# Side-chain swaps in a nanobody against a glutaredoxin domain

The target is a glutaredoxin domain-containing protein from Pleistophoridae.

Target sequence: MAEILKTDIFPKINEVKEEKRNILIGFKECPYCVRAEEILELRKIEYVYVYRDKEKELEDEIKKCYGHETYPMIFIDGEFVGGCAELKDRYNC

Starting nanobody, numbered sequentially rather than by an antibody scheme: QVQLQESGGGLVQPGGSLRLSCAASGFTDDDNIMRWYRQAPGEEREFVAFISELLKRTNYADSVKGRFTISRDNGKNTLYLQMNSLKPEDTAVYFCVAWDENDDESWGQGTQVTVSS

Computed backbone of the complex, before any changes:
């Protein structure tokens, strides 16, 4: 089950990479964020759910470093995967 | 070309029931994301209900929770909305909405539900 941490946040990509964290950045009404969560749950991957705009610096870095501006924004083992489509391809579902 | 067709609307007395259907076609993927919305005259469209594709989890607007039940027939690519204990404030055009992988949404024409004495 995803754990939502209101204060334990990664302001920079390097911190996510160093800690090899599984992170999903999204929002409640996002259709593909719901699907991405379910992919991770079916694979029994524990992750931190970060609501959009809670880590604006991190989101800005993701846009700058990866060119990814849509939700969800997903890291697995500290590596940026992309969004729901890339997660789906990764787990062949 | 994506096509969505709602049906099952009509005139019903308060406390009555209706079952809405949305048939979807023209999608290239087997697992499109689909939701129900509604729009009352002079108001913005509001979310009604959603059922997730993988875990079949349901989500409802607070105003309909406990009275409406969403379901989906994957074999027919059809979304359903069972509406019980209908109230005059449920009067609206009910829309089926689907999203493709590019986050492009498609809307049906809608079906009118009128709850009146």
């Amino acid at each position: 089950m995803a754990e939502i941490l209101k204060t334990d946040i990664f302001p920079k990509i390097n911190e996510v990479k160093e800690e090899k964290r599984n992170i999903l950045i999204g929002f409640k009404e996002c259709p593909y964020c719901v699907r991405a969560e379910e992919i991770l749950e079916l694979r029994k991957i524990e992750y931190v759910y970060v609501y959009r705009d809670k880590e604006k610096e991190l989101e800005d870095e993701i846009k700058k470093c990866y060119g990814h501006e849509t939700y969800p924004m997903i890291f697995i083992d500290g590596e940026f995967v992309g969004g729901c489509a890339e997660l789906k391809d990764r787990y062949n579902c | 070309q994506v096509q969505l067709q709602e049906s099952g609307g009509g005139l019903v007395q308060p406390g009555g029931s209706l079952r809405l259907s949305c048939a979807a076609s023209g999608f290239t993927d087997d697992d499109n994301i689909m939701r129900w919305y509604r729009q009352a005259p002079g108001e913005e469209r509001e979310f009604v209900a959603f059922i997730s594709e993988l875990l079949k989890r349901t989500n409802y607007a607070d105003s309909v929770k406990g009275r409406f039940t969403i379901s989906r027939d994957n074999g027919k690519n059809t979304l359903y909305l069972q509406m019980n204990s209908l109230k005059p404030e449920d009067t609206a055009v009910y829309f089926c909405v689907a999203w493709d992988e590019n986050d492009d949404e498609s809307w049906g024409q809608g079906t009118q539900v009128t709850v009146s004495s």

All structures and binding outcomes here are computed predictions, not laboratory measurements.

## L54Y

The binder's Leu54, in CDR2, rests against the target's Glu38, Ile39 and Leu42, and its backbone hydrogen-bonds to Glu38. What does an aromatic ring do here?

Predicted affinity is about the same, so the starting design remains the parent sequence. Tyrosine keeps every contact except Ile39, and its extra bulk seems to add little.

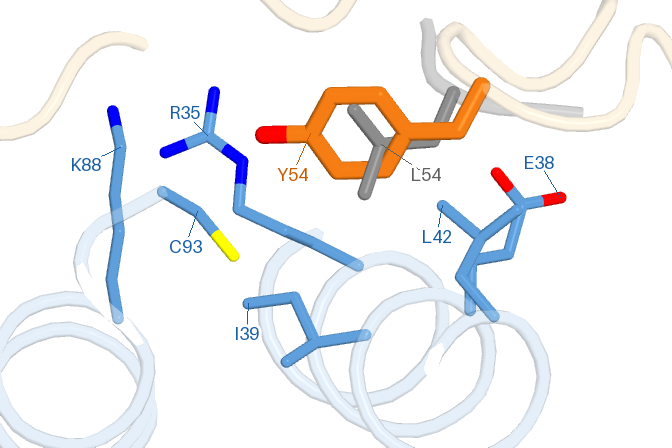
L54Y near the target's Glu38, Ile39 and Leu42, with the old side chain in gray, the new one in orange and target residues in blue. The close-ups each come from a single predicted structure, whose polar contacts are dashed; only those that persist from model to model count as bonds in the text.

## D100P

In CDR3, the binder's Asp100 makes a backbone hydrogen bond to the target's Tyr32. How does the loop respond to proline?

The candidate is predicted to bind worse. That bond survives and the binder's Glu101 now touches Tyr32, but the binder's Asp31 loses its salt bridge to the target's Arg35. A stiffer loop may disturb nearby contacts.

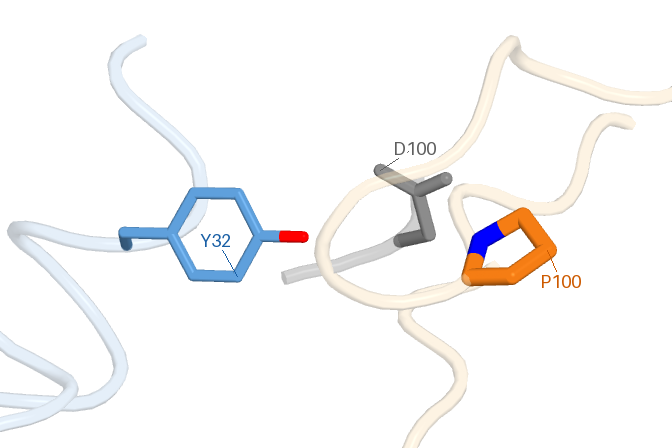
D100P beside the target's Tyr32.

## I33D + L54R + R57K

The binder's Ile33, in CDR1, contacts the target's Pro31, Tyr32 and Arg35. In CDR2, its Leu54 lies along the helix bearing Glu38, and its Arg57 pairs with the target's Glu41. What follows when all three carry new charged side chains?

Computed binding goes down sharply, and no reliable pose emerges. Charging two hydrophobic contacts is plausibly costly, though the swaps cannot be judged separately.

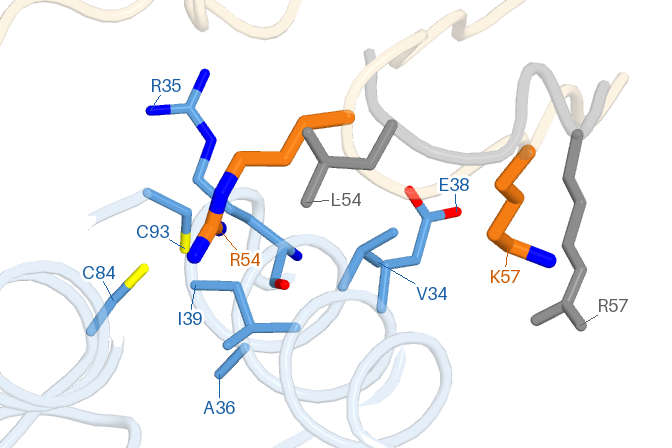
L54R and R57K laid onto the parent's pose, near the target's Val34, Arg35 and Glu38.

## R35K

The binder's Arg35, in CDR1, hydrogen-bonds to the backbone of the target's Glu29 and leans on its Pro31. Is lysine equivalent?

Predicted affinity decreases, and the binder's placement becomes uncertain. The charge is unchanged, so arginine's reach and flat guanidinium group probably matter.

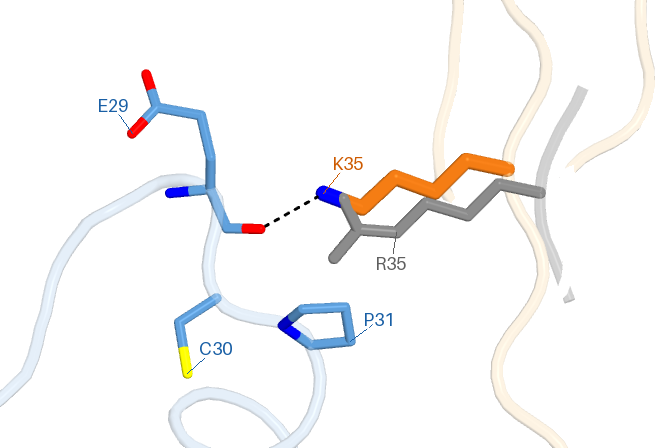
R35K by the target's Glu29, Cys30 and Pro31.

## R57V

The binder's Arg57 forms a salt bridge with the target's Glu41. What happens with a short, neutral valine?

This candidate is predicted to bind far more weakly, with no dependable pose. Valine cannot pair with a carboxylate, which suggests that this acidic stretch of helix favors a long, basic partner.

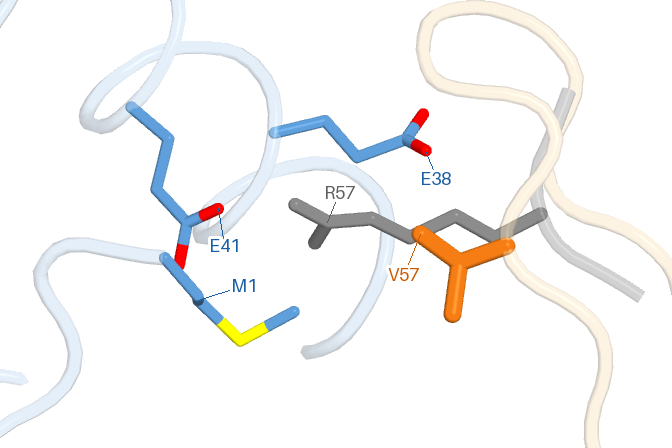
R57V near the target's Glu38 and Glu41.

## D31F + D100P

The binder's Asp31, in CDR1, forms salt bridges with the target's Arg35 and Lys88, plus a backbone hydrogen bond to Arg35. The binder's Asp100 bonds to the target's Tyr32. How does replacing both aspartates play out?

The modelled interface deteriorates greatly, leaving the pose unresolved. D100P was already unfavorable alone, and removing the salt bridges may compound that.

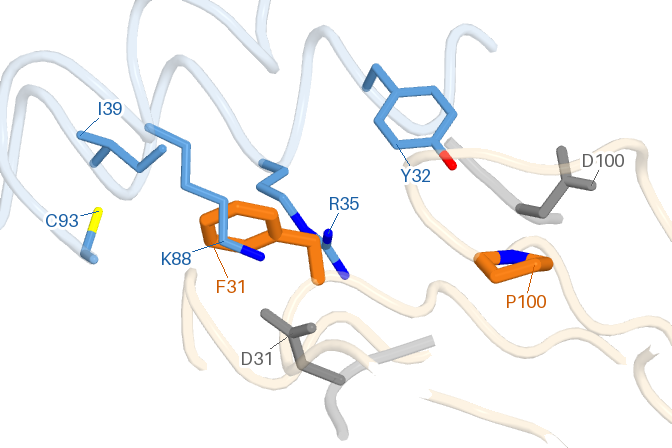
D31F and D100P laid onto the parent's pose, near the target's Tyr32, Arg35 and Lys88.

## D31F + L54I + W99M

The binder's Asp31 pairs with the target's Arg35 and Lys88, and its Leu54 touches the target's Glu38, Ile39 and Leu42. In CDR3, its Trp99 sits on the target's Pro31. What comes of changing all three loops together?

Predicted affinity increases, and this candidate becomes the parent sequence. The pose shifts. The new Phe31 has no consistent partner, Ile54 contacts the target's Glu38 and Leu42, and Met99 spans its Pro31, Tyr32 and Arg35.

Elsewhere, the binder's Ile33 trades the target's Pro31 and Tyr32 for Val34 and Glu38, its Leu55 gains the target's Glu37, and its Arg35 loses the bond to the target's Glu29. Flexible methionine may allow a closer fit, but no single swap can be credited.

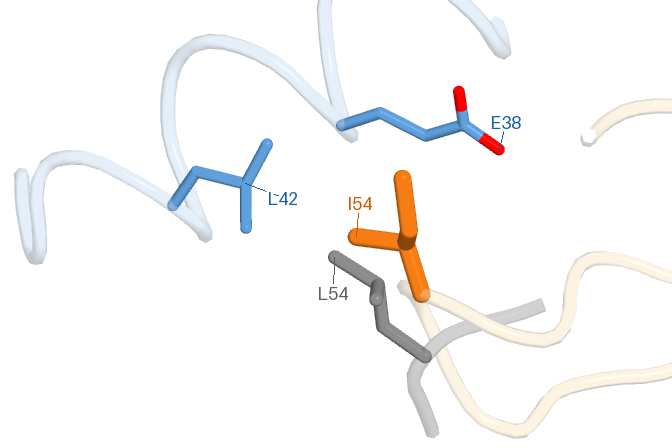
L54I by the target's Glu38 and Leu42, with the old binder laid onto the new pose.

## I54E + E101I + D103S

The binder's Ile54 lies against the target's Glu38 and Leu42. In CDR3, its Glu101 now makes a backbone hydrogen bond to the target's Lys88, while its Asp103 touches the target's Tyr32 and pairs with Arg35 and Lys88. What does moving acidity from CDR3 to CDR2 do?

The candidate is predicted to bind much worse and cannot be placed with confidence. It probably pays twice, by removing salt bridges and by putting an acid beside Glu38.

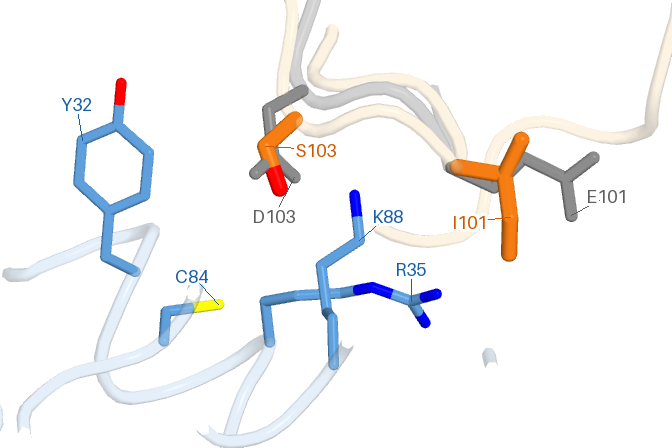
D103S and E101I near the target's Tyr32, Arg35 and Lys88.

## L55F + R57G + D103N

The binder's Leu55, in CDR2, lies across the target's Glu37, Glu38 and Glu41, and its Arg57 now pairs with Glu37. Its Asp103 bridges the target's Arg35 and Lys88. How does a ring plus two neutral residues compare?

Computed binding drops steeply, with no trustworthy pose. Losing salt bridges at both ends of the interface is a likely cause, although phenylalanine may contribute.

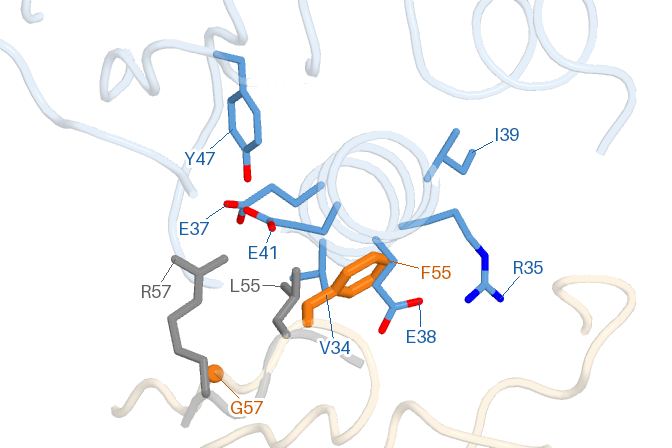
L55F and R57G laid onto the parent's pose, near the target's Glu37, Glu38 and Glu41.

## I33Y

The binder's Ile33 nestles among the target's Val34, Arg35 and Glu38. What difference does tyrosine make?

Predicted affinity falls a long way, and the binder finds no convincing position. This spot against the helix seems suited to a compact hydrophobic side chain, and a ring may crowd it.

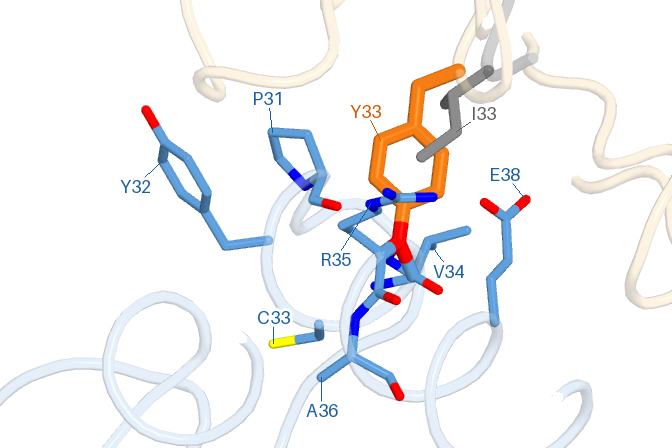
I33Y among the target's Val34, Arg35 and Glu38.

## R35N

In the current pose, the binder's Arg35 simply leans on the target's Pro31. How does a shorter polar residue fare?

It is predicted to bind more weakly. Asparagine makes no lasting contact with the target. Together with the lysine result, this points to a preference for arginine's length and shape.

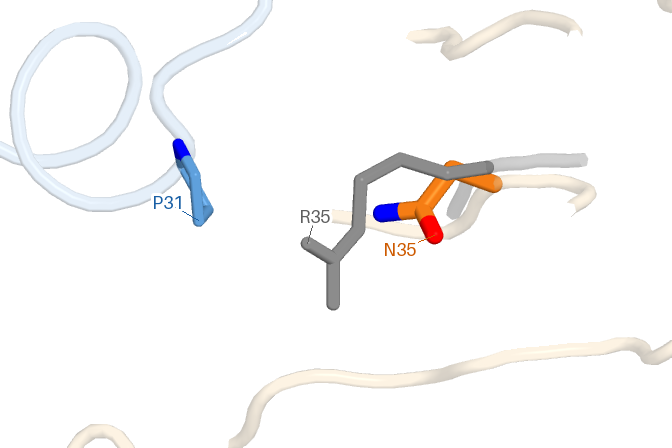
R35N opposite the target's Pro31.

## D100P + E101R

The binder's Asp100 and Glu101 now make backbone hydrogen bonds to the target's Arg35 and Lys88, respectively. What happens when proline and arginine replace them?

The modelled interface improves, and both swaps enter the parent sequence. The same two bonds remain, so the contacts do not explain the gain. Proline was unfavorable earlier, and either the shifted pose or the neighboring arginine could account for the difference.

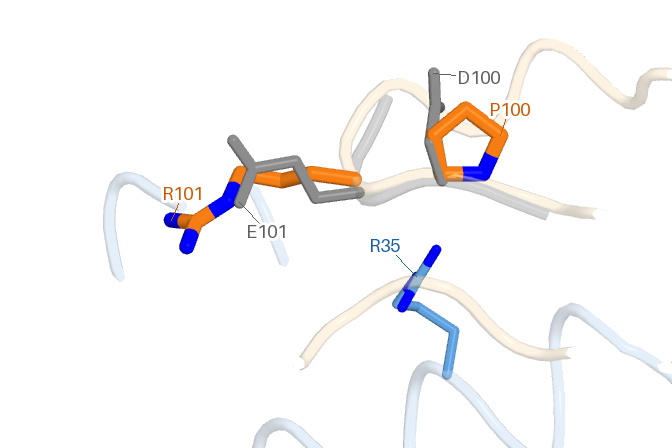
E101R and D100P near the target's Arg35.

## F50L

The binder's Phe50, in CDR2, presses on the target's Val34. What changes with the smaller leucine?

This candidate is predicted to bind far more tightly and takes over as the parent sequence. Leucine still touches Val34, and the binder's Asn59 gains a hydrogen bond to the backbone of the target's Lys28. Removing the ring probably lets this edge of the nanobody settle closer.

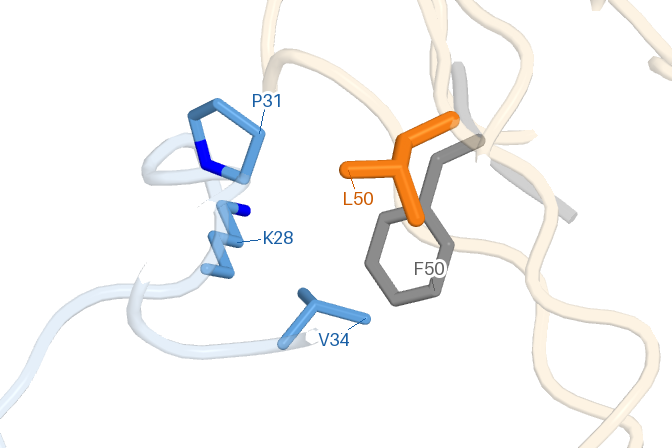
F50L near the target's Lys28, Pro31 and Val34.

## L55H + N102Q

The binder's Leu55 covers the target's Glu37, Glu38 and Glu41, while its Asn102, in CDR3, only grazes the target's Lys88. What do histidine and glutamine bring?

Computed binding goes down by a wide margin. Gln102 reaches the target's Tyr32, Cys84 and Ala85 and hydrogen-bonds to its Arg35, and the binder's Phe31 gains contacts too. However, His55 engages only the target's Glu38, which the binder's Ile33 and Ile54 both leave. The additions apparently cannot offset a looser hold on the helix.

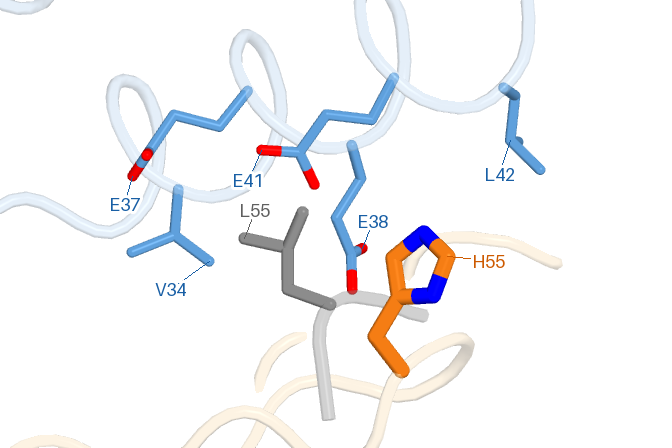
L55H by the target's Glu37, Glu38 and Glu41.

## I54V + L55F + N59L

The binder's Ile54 and Leu55 line the target's helix from Glu37 to Leu42. Its Asn59, also in CDR2, touches the target's Lys28 and bonds to that residue's backbone. How does this hydrophobic trio compare?

The candidate is predicted to bind far worse. Val54 keeps the same partners, Phe55 trades the target's Glu37 for Leu42, and Leu59 touches Lys28 without a hydrogen bond. The binder's Arg57 gains a salt bridge to the target's Glu41, but its Ile33 leaves Glu38. The lost bond and altered packing may share responsibility.

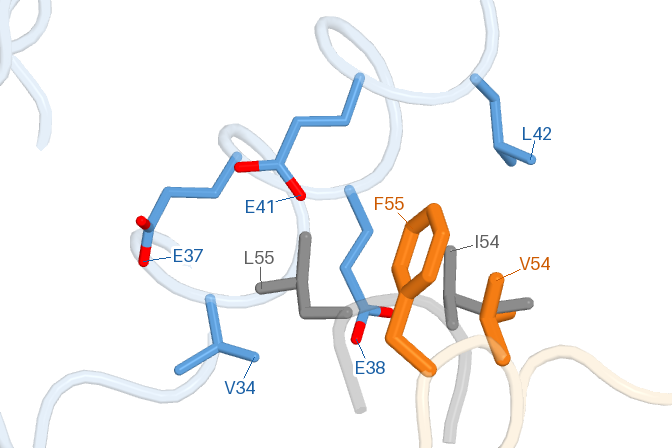
L55F and I54V along the target's Glu37, Glu38, Glu41 and Leu42.

## I33F + S52N + I54A

The binder's Ile33, Ser52 and Ile54 all meet the target's Glu38, with the CDR2 serine supplying a hydrogen bond. What if the first two grow and the third shrinks?

Predicted affinity decreases greatly, and no pose stands out. Phenylalanine may crowd the helix as tyrosine seemed to, though the other swaps could also matter.

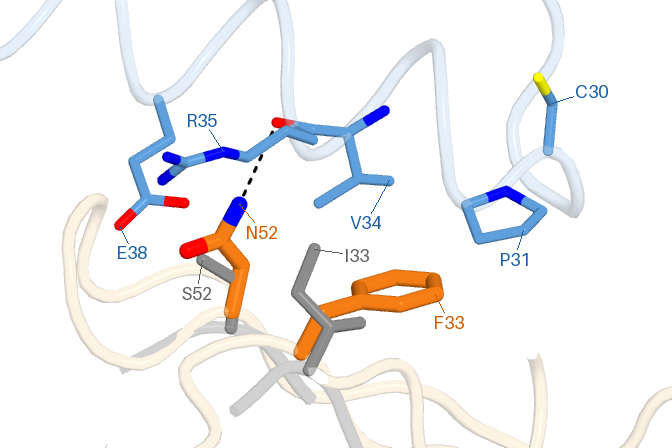
I33F and S52N near the target's Val34, Arg35 and Glu38.

## L50P + R57P

The binder's Leu50 contacts the target's Val34, and its Arg57 pairs with the target's Glu37. How does CDR2 take two prolines?

The modelled interface deteriorates severely. Pro50 only brushes the target's Lys28 and Val34, Pro57 has no stable partner, and the binder's Asn59 loses its bond to Lys28. New contacts from the binder's Phe47 and Ser52 evidently fall short, and the prolines may also distort the strands.

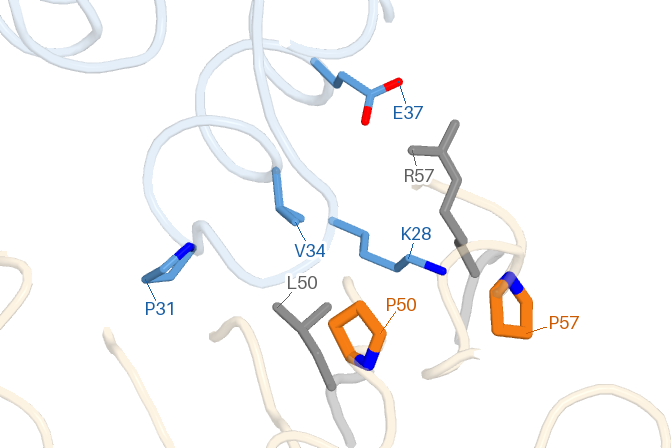
L50P and R57P near the target's Lys28, Val34 and Glu37.

## F31Q + I54H + R57N

The binder's Phe31 now touches the target's Leu42 and makes a backbone hydrogen bond to the target's Arg35. The binder's Ile54 contacts Glu38 and Leu42, and its Arg57 pairs with Glu37. What do three polar replacements do?

Computed binding is much lower. Gln31 keeps only the backbone bond, His54 touches only Glu38, and Asn57 has no steady partner. Uncovering Leu42 and losing the salt bridge probably both count.

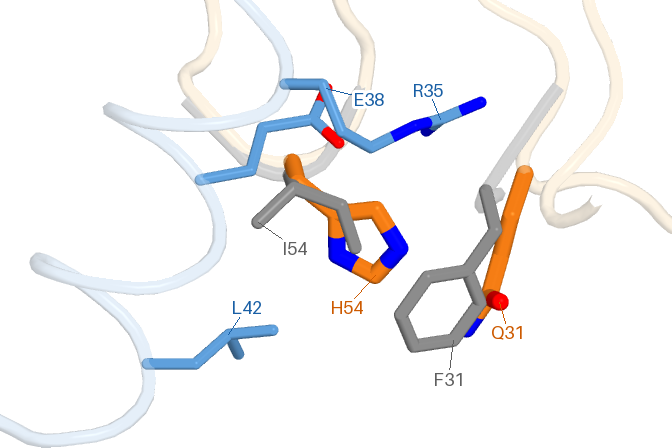
I54H and F31Q near the target's Arg35, Glu38 and Leu42.

## What the predictions favor

The best design carries D31F + F50L + L54I + W99M + D100P + E101R. It is predicted to bind far better than the starting nanobody, with a confidently modelled interface.

Final sequence: QVQLQESGGGLVQPGGSLRLSCAASGFTDDFNIMRWYRQAPGEEREFVALISEILKRTNYADSVKGRFTISRDNGKNTLYLQMNSLKPEDTAVYFCVAMPRNDDESWGQGTQVTVSS

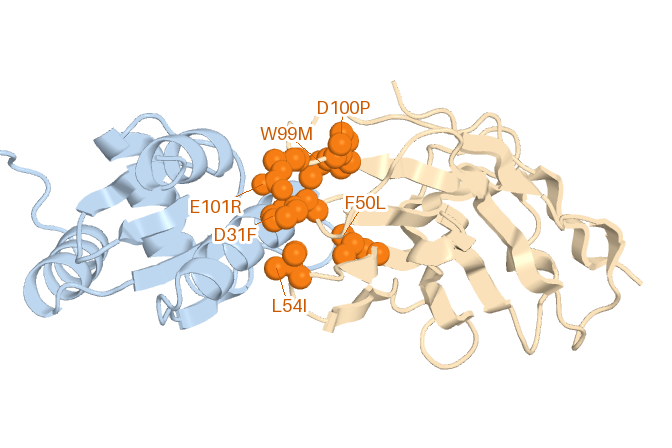
The final complex, with the target in pale blue, the binder in pale orange and side chains that differ from the start as orange spheres.

Along the target's helix from Val34 to Leu42, the predictions favor aliphatic side chains: the binder's Ile33, Leu50, Ile54 and Leu55. Single swaps support this at positions 33 and 50, where rings fare worse, whereas position 54 tolerates tyrosine in the starting pose. The binder's Phe31 helps cover Leu42, and its Met99 spans the target's Pro31, Tyr32 and Arg35.

Around that core, the modelled interface relies on matched polar partners. The binder's Arg57 pairs with the target's Glu37, its Ser52 bonds to Glu38, and its Asp103 bridges the target's Arg35 and Lys88, which also bond to the backbone of the binder's Pro100 and Arg101. The target's Lys28 is held by the binder's Asn59 and framework residues Tyr60 and Asp62. Arginine is also favored at binder position 35, against the target's Pro31.

The predictions argue most directly against bulk at binder positions 33 and 50 and against losing either Arg35 or Arg57 from the binder. Neutralizing its Asp103, replacing its Leu55 or putting a charge at position 54 also looks unfavorable, though these were tested only alongside other swaps.